# Reshaping a nanobody's contacts with an archease domain

The target is an archease domain-containing protein from an unclassified member of Candidatus Omnitrophota, and the sequence shown may be one domain of it. Archease proteins are best known as helpers of RNA ligation.

Target sequence: MKKFELIEHTADIGVRVYAEDLKELFKNSAQALISLLVNEKKEGRKEKAIKLEAESLEELLVNWLNELISLFFAEKFLFCSCDLEIKENKPLKTLEAKIKGIDFDPYSNKINMEIKAATYHNLKIKKKQDKLEVDIIFDI

The site is mixed. F4, L6 and I13 lie in strands and S35 and L36 in helices, while I7, E8, V38, N39, K110, I111, N112, M113 and I140 lie in loops. Greasy side chains therefore sit beside polar ones, an acid (E8) and a base (K110).

The binder is a nanobody, a single antibody domain that binds mainly through three loops, CDR1, CDR2 and CDR3. Residues are numbered sequentially along each chain shown, not by an antibody scheme.

Starting binder sequence: EVQLVESGGGLVQAGGSLRLSCVASGIELDDSLHAWYRQPPGNERDWVATIVNDLTAYADSVKGRFTVSRDNAKNTLYLQMNSLEPEDTATYYCWDRRNKIWGQGTLVTVSS

A model of the two together, with the target as the first chain:
């Protein structure tokens, strides 16, 4: 099954992400982001923990992606892979992830493009026949 | 100085094919975002196709007929155009996002 594909947006860039469940959706969204940033797939040994909370799954997804963007540009850490869990508690949804990555300086290495943030533009996680889909627009 | 130079345009009959080239000089083309745009006579410049890494996207009007690709050995971005229609008549430009430069364009005329 296709995990994601590029979609056009005039001044920005977007991806359509597909998954069978929320965990896969968040993982595939992270991989889409990384594919926009760098070309080669890398294996990572450095570990970090991420814990996020939000009132909606859409907000949680944006926070997740923006954390990875911040790690890349501000802390020079390239996300490679993760184990994550999402709990849909009320009133807050939570994400706990153990991520693996590498030191990678985006200012001294070639990258495919700069990305400022994941946005809320038209952001809606859709359920179609027990599968999930989301269009994510990045500010560039 | 970085330059992009398009070529391969010309007059072609409807249903025909053309392959446009965009050769970069002053830099190496890489896996960063590159795109093709077109400007029909008397109209604004419209997006046609984008390539970044190994991901591609196409305007609905050309999807299935056009293919964007890149050849690093030749430092060249390509646009393969099949099943051309009169509505495809335009000046075609390549775009390099990192350096924010346009090519000078190559004219494609599709006759009915």
């Amino acid at each position: 099954m296709k995990k994601f594909e590029l979609i056009e947006h005039t001044a920005d860039i977007g991806v359509r992400v597909y998954a069978e469940d929320l965990k896969e959706l968040f993982k595939n969204s992270a991989q889409a982001l990384i594919s926009l940033l760098v070309n080669e797939k890398k294996e990572g040994r450095k570990e970090k923990a991420i814990k996020l909370e939000a009132e909606s799954l859409e907000e949680l997804l944006v926070n997740w992606l923006n954390e990875l963007i911040s790690l890349f540009f501000a802390e020079k850490f390239l996300f490679c892979s993760c184990d994550l869990e999402i709990k849909e508690n009320k009133p807050l949804k939570t994400l706990e992830a153990k991520i693996k990555g590498i030191d990678f300086d985006p200012y001294s290495n070639k990258i495919n493009m700069e990305i400022k943030a994941a946005t809320y533009h038209n952001l809606k996680i859709k359920k179609k026949q027990d599968k999930l889909e989301v269009d994510i627009i990045f500010d560039i | 100085e970085v330059q992009l130079v398009e070529s391969g345009g010309g007059l072609v009959q409807a249903g025909g094919s053309l392959r446009l080239s965009c050769v970069a000089s002053g830099i190496e083309l890489d896996d960063s975002l590159h795109a093709w745009y077109r400007q029909p006579p008397g109209n604004e410049r419209d997006w046609v196709a984008t390539i970044v890494n190994d991901l591609t996207a196409y305007a609905d009007s050309v999807k299935g007929r056009f293919t964007v690709s890149r050849d690093n050995a030749k430092n060249t971005l390509y646009l393969q155009m099949n099943s051309l229609e009169p509505e495809d008549t335009a000046t075609y430009y390549c775009w390099d996002r990192r350096n924010k430069i346009w090519g000078q364009g190559t004219l494609v005329t599709v006759s009915s």

In the starting model, CDR1 faces N39, K110, N112 and M113 of the target. CDR2 covers F4 and L6 and reaches N39, and CDR3 meets I111 and I140. All structures and outcomes here are computed; nothing has been measured in a laboratory. Each variant is compared with the best design so far, which at first is the starting binder.

## 1. R98T

Problem: Is binding to the target predicted to be preserved, improved or reduced following R98T, a mutation in CDR3?

Solution: Reduced, by prediction, so the starting binder remains the best design so far. The side chain of R98 hydrogen-bonds to the backbone of the target's I111, although its positive charge also sits near the like charge of K110. The model gives T98 no reliable placement. Threonine is shorter and uncharged, so it probably cannot replace arginine's reach to I111, even though the like charge is gone.

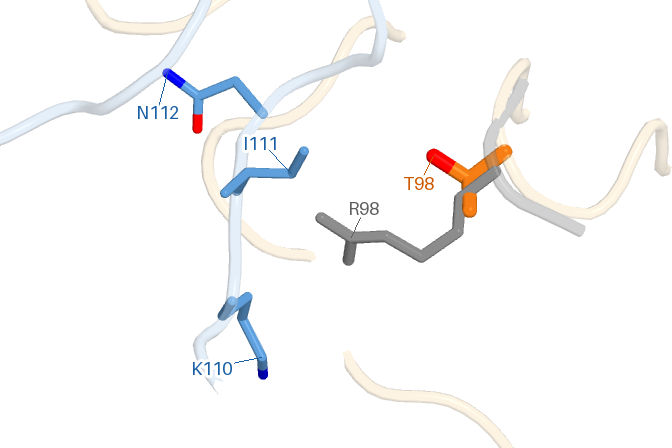
Close-up of R98T, with the old side chain in gray, the new one in orange and target residues K110, I111 and N112 in blue. Here and below, any dashes link polar atoms that lie close in one sampled model; the text follows the consensus of the predictions, so the two can differ.

## 2. R98P

Problem: If it isn't too much trouble, could you let me know whether R98P, at the same CDR3 position, is likely to hurt the interaction with the target?

Solution: Yes, the prediction is that it hurts, and the starting binder stays in place. The arginine's hydrogen bond to the backbone of I111 is again what is at stake, and P98 has no dependable position in the model. Proline's side chain is small and nonpolar, so it likely offers nothing to replace that bond.

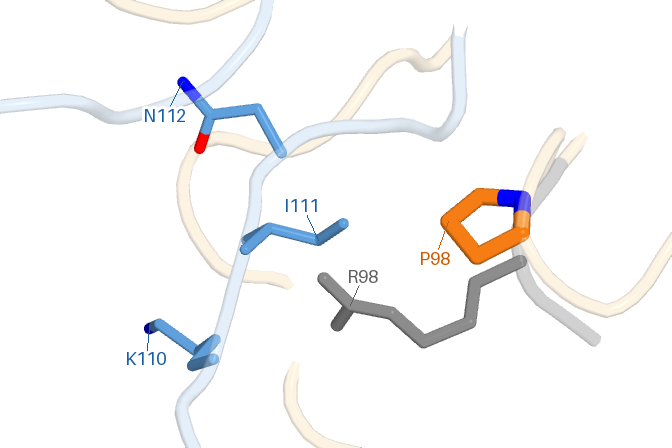
Close-up of R98P with target residues K110, I111 and N112.

## 3. N53Q

Problem: What happens to predicted binding if we go with N53Q in CDR2?

Solution: It gets weaker, according to the model, and the mutation is not carried forward. The side chain of N53 hydrogen-bonds to the backbone of the target's S35 and V38 and lies against N39. Glutamine carries the same amide group on a longer side chain, yet the model cannot settle where Q53 goes. The likely lesson is that size matters here as well as polarity.

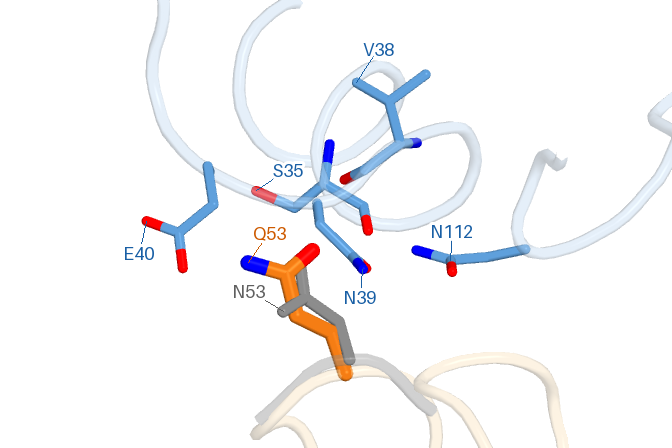
Close-up of N53Q with target residues S35, V38, N39, E40 and N112.

## 4. R98L

Problem: Label the R98L variant as gain, loss or neutral with respect to predicted binding.

Solution: Neutral. Predicted binding is about the same, and the starting binder is kept. R98 gives up its hydrogen bond to the backbone of I111 along with its awkward charge near K110, and L98 makes only slight contact with those two target residues. One possible reading is that leucine's greasy bulk makes up for the lost bond in a way that threonine and proline do not. The faint contacts do not settle the matter.

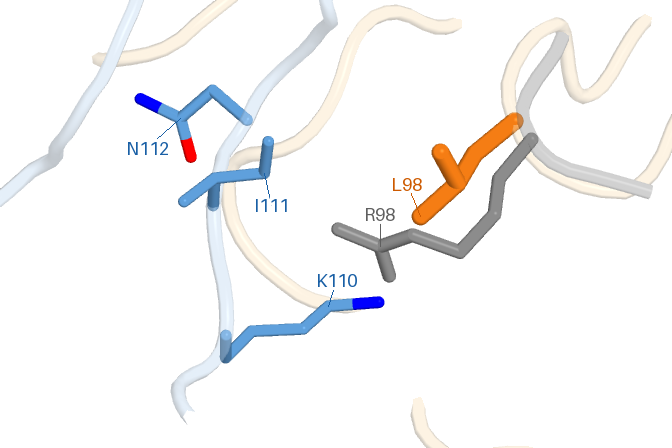
Close-up of R98L with target residues K110, I111 and N112.

## 5. D31E and A57I

Problem: Does the pair D31E in CDR1 and A57I in CDR2 give this binder better predicted affinity for the target than the best design so far has?

Solution: No, much poorer predicted affinity, so neither mutation is kept. D31 hydrogen-bonds to the target's N39 and rests against it, while A57 nestles against L6. Neither E31 nor I57 can be placed with confidence. Both replacements are larger than the originals, which may be a poor fit, but the pair does not show which mutation does the harm.

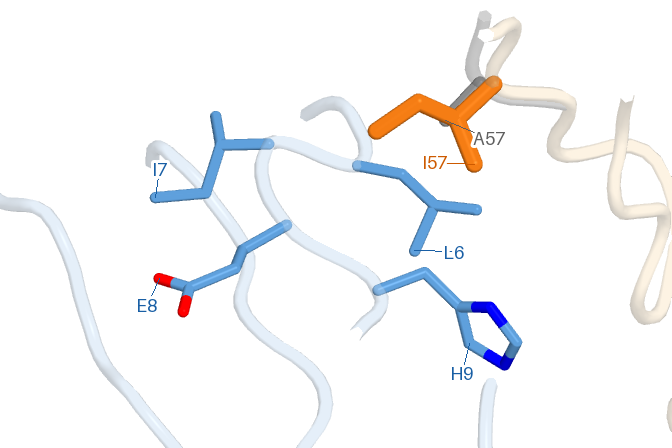
Close-up of A57I with target residues L6, I7, E8 and H9.

## 6. T56M and R97D

Problem: Is predicted binding preserved, improved or reduced following T56M in CDR2 together with R97D in CDR3?

Solution: Preserved, or nearly so, by prediction; the starting binder remains the reference. T56 has only a marginal contact with the target's L6, and M56 does no better. R97 lies against I140, whereas D97 has no lasting contact. The R97 contact may therefore add little, though a small gain from one mutation could also be hiding a small loss from the other.

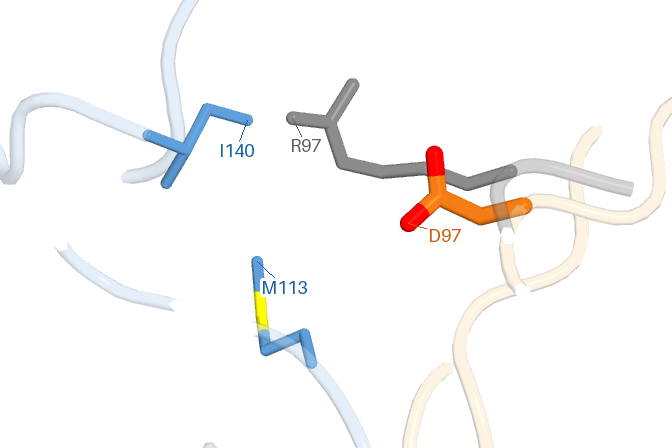
Close-up of R97D with target residues M113 and I140.

## 7. S32V and T56R

Problem: Could you let me know, if it isn't too much trouble, whether S32V in CDR1 plus T56R in CDR2 is likely to hurt the interaction with the target?

Solution: Yes, the pair is predicted to hurt it, and the starting binder is retained. S32 sits against the target's N112, and T56 only grazes L6. Both V32 and R56 are left without a trustworthy position. Valine swaps a polar side chain for a greasy one beside a polar asparagine, a plausible mismatch, but T56R could be responsible instead.

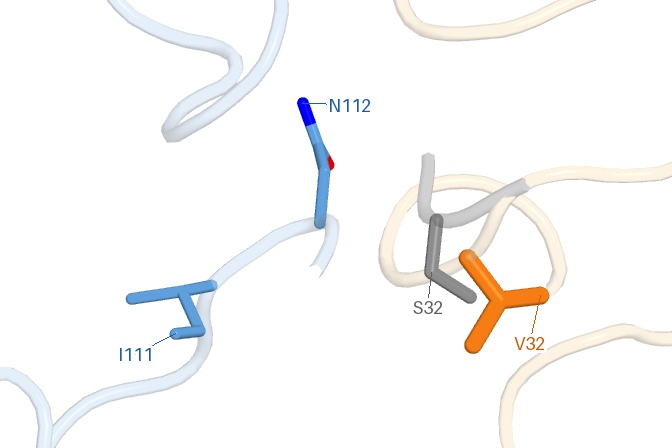
Close-up of S32V with target residues I111 and N112.

## 8. A57K

Problem: What happens to predicted binding if we go with A57K in CDR2?

Solution: It becomes much weaker in the prediction, and the mutation is dropped. A57 is a small, nonpolar residue set against the greasy L6 of the target. The model finds no convincing place for K57. Lysine is long and charged, so it probably suits this neighborhood poorly. Here the mutation stands alone, so the predicted loss belongs to it.

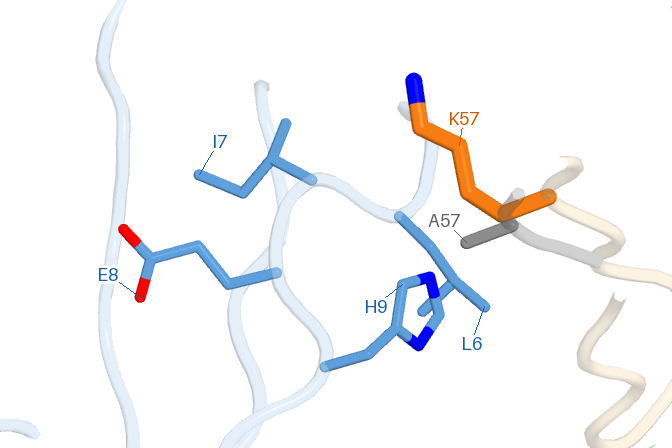
Close-up of A57K with target residues L6, I7, E8 and H9.

## 9. D31Y

Problem: Label the D31Y variant, a CDR1 mutation, as gain, loss or neutral with respect to predicted binding.

Solution: Gain, and a large one by prediction. This variant becomes the best design so far. D31 had a hydrogen bond and close contact with the target's N39 alone. Y31 gives up that bond but lies across N39, K110 and I111. Around it, the backbones of D30 and S32 now hydrogen-bond to N39 and N112, and the N53 side chain adds a bond to the backbone of N39. S32 no longer rests against N112, and R98 is no longer close to K110's like charge. The broad aromatic side chain likely helps by covering more of the target.

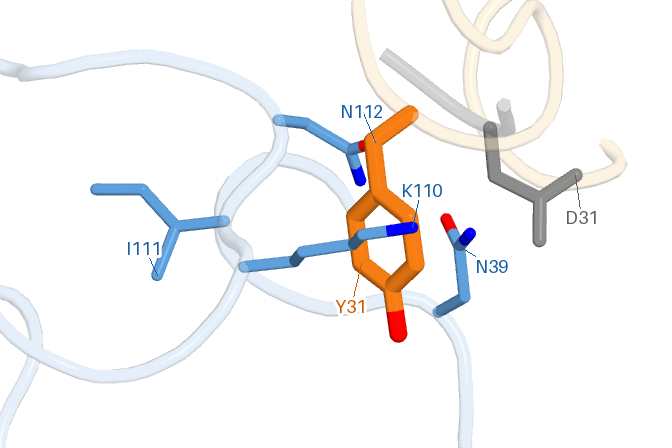
Close-up of D31Y with target residues N39, K110, I111 and N112.

## 10. Y31V and T56D

Problem: Does Y31V in CDR1, joined by T56D in CDR2, give better predicted affinity for the target than the best design so far has?

Solution: No, poorer predicted affinity, so the design with Y31 stands. Y31 touches N39, K110 and I111, but V31 keeps only K110. D56 has the same marginal contact with L6 that T56 had. Valine's smaller size plausibly accounts for the lost coverage, although a share of the predicted loss could come from T56D.

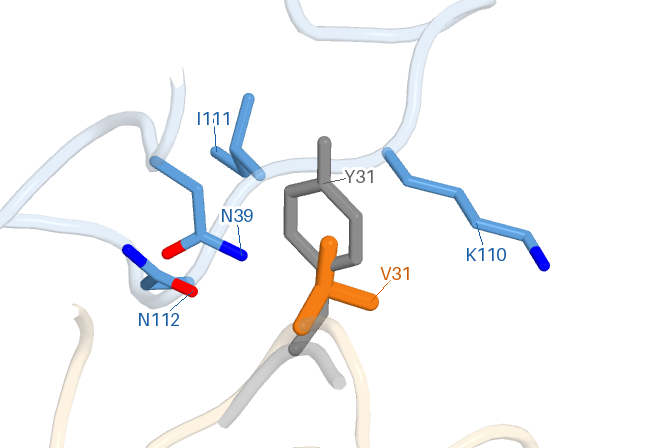
Close-up of Y31V with target residues N39, K110, I111 and N112.

## 11. Y31H and V52Y

Problem: Following Y31H in CDR1 and V52Y in CDR2, is binding to the target predicted to be preserved, improved or reduced?

Solution: Reduced, and strongly so in the prediction; the design with Y31 and V52 is kept. Y31 spans three target residues, and V52 fits against L6 and N112. Neither H31 nor Y52 settles into a believable position. Histidine is smaller and more polar than tyrosine, and tyrosine is much bulkier than valine, so either swap could upset the fit. The pair cannot separate them.

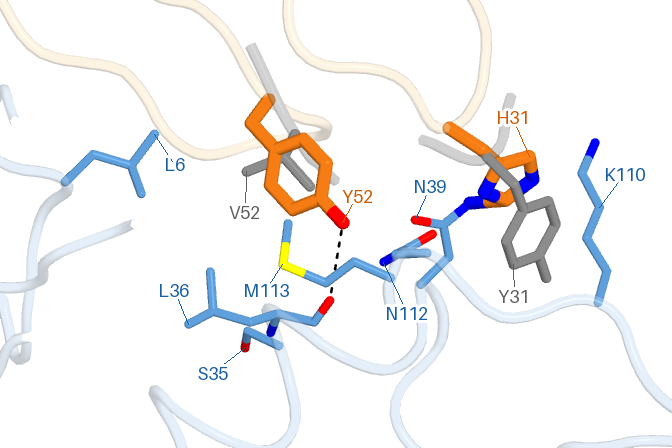
Close-up of V52Y and Y31H with target residues L6, S35, L36, N39, K110, N112 and M113.

## 12. L33N and R98W

Problem: Is L33N in CDR1 with R98W in CDR3 likely to hurt the predicted interaction with the target?

Solution: Yes, it likely does, and the best design so far is unchanged. L33 lies against the target's I13 and M113, but N33 keeps only M113. W98 trades the hydrogen bond to the backbone of I111 for contact with M113 and E114. Nearby, V52 moves from L6 to L36, and R97 leaves I140 to form a salt bridge with E8. That new charge pairing evidently does not rescue the prediction. Putting polar asparagine beside greasy residues may contribute, but the share of each mutation is unknown.

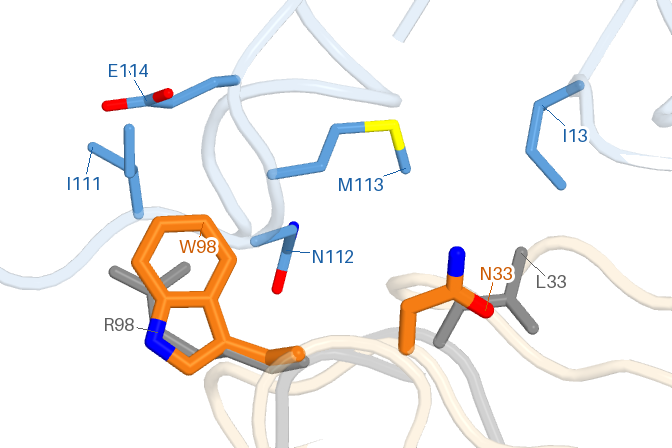
Close-up of R98W and L33N with target residues I13, I111, N112, M113 and E114.

## 13. S32G and R97H

Problem: What happens to predicted binding if we go with S32G in CDR1 and R97H in CDR3?

Solution: It improves in the prediction, and this variant becomes the best design so far. The contacts hardly change: the backbone at position 32 still hydrogen-bonds to the target's N112, and the residue at position 97 still lies against I140. They show that both replacements are tolerated, but not why the pair is predicted to do better, or which mutation matters more.

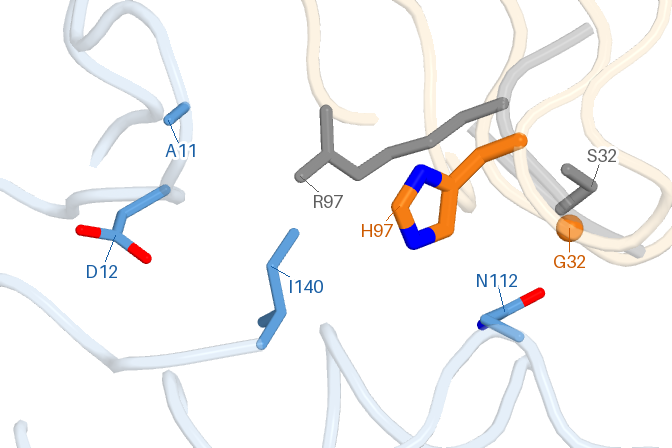
Close-up of S32G and R97H with target residues A11, D12, N112 and I140.

## 14. G32P

Problem: Label the G32P variant, another CDR1 mutation, as gain, loss or neutral with respect to predicted binding.

Solution: Loss, and a large one by prediction, so G32 stays. The backbone of G32 hydrogen-bonds to the target's N112, while P32 has no position the model can vouch for. Proline is bulkier than glycine, which probably makes it a poor fit at this close backbone contact.

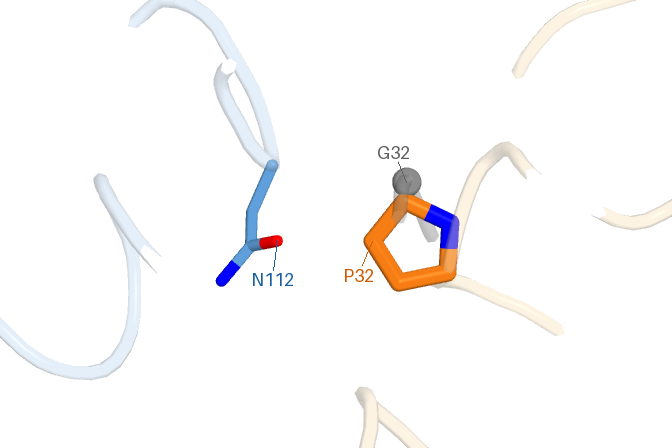
Close-up of G32P with target residue N112.

## 15. Y58S

Problem: Does Y58S, at the end of CDR2, give this binder better predicted affinity for the target than the best design so far has?

Solution: No, about equal predicted affinity, and the design with Y58 is kept. Y58 makes only a glancing contact with the target's E8, and S58 makes no steady one. With so little contact to lose, a neutral prediction is unsurprising.

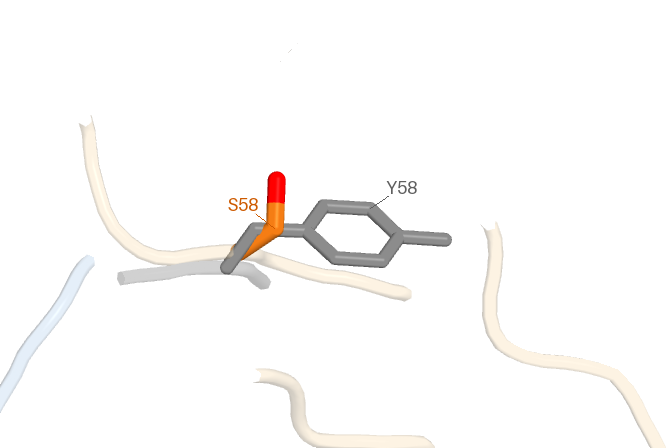
Close-up of Y58S, where no target residue is close enough to be drawn.

## The best design overall

The best design overall is the variant from section 13, which carries D31Y, S32G and R97H relative to the start. Its predicted binding is far better than the starting binder's, and its interface is modelled with confidence.

Final binder sequence: EVQLVESGGGLVQAGGSLRLSCVASGIELDYGLHAWYRQPPGNERDWVATIVNDLTAYADSVKGRFTVSRDNAKNTLYLQMNSLEPEDTATYYCWDHRNKIWGQGTLVTVSS

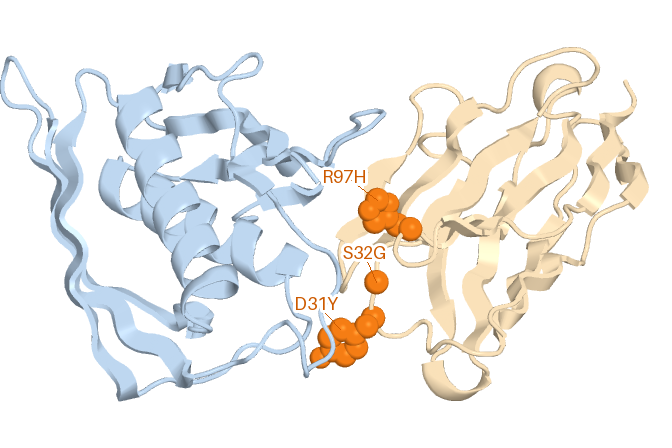
The whole final complex, with the target in pale blue, the binder in pale orange and the side chains that differ from the start as orange spheres.

## What this target wants from a binder

The predictions favor a broad aromatic side chain at position 31, where tyrosine covers the target's N39, K110 and I111. Aspartate is predicted to be much weaker there, and valine, histidine and glutamate appear only in pairs that fare worse. At position 32, they favor a small residue whose backbone can bond to N112. Proline is clearly disfavored, and valine is doubtful because it was paired.

In CDR2, asparagine at 53 suits the exposed backbone of S35, V38 and N39, and the longer glutamine does not. Position 57 needs something small beside L6 and I7: lysine is strongly disfavored, and isoleucine is suspect. T50, V52 and L55 complete the cover over the target's greasy patch of F4 and L6, while L33 meets I13 and M113. Changes at 33 and 52 were tried only in losing pairs, so keeping those residues is the cautious choice.

In CDR3, arginine at 98 bonds to the backbone of I111. Leucine is predicted to serve about as well, while threonine and proline do not, and tryptophan is unproven because it came with L33N. Position 97 looks more forgiving, with histidine present in the best design. Position 58 tolerates serine, and position 56 has little contact to offer.

Charge also deserves attention. In the final model, the binder's E28 forms a salt bridge with K110, whereas D60 sits near the like charge of E8. The predictions favor acids near K110, but D31Y shows that shape and coverage can outweigh an acid's hydrogen bond.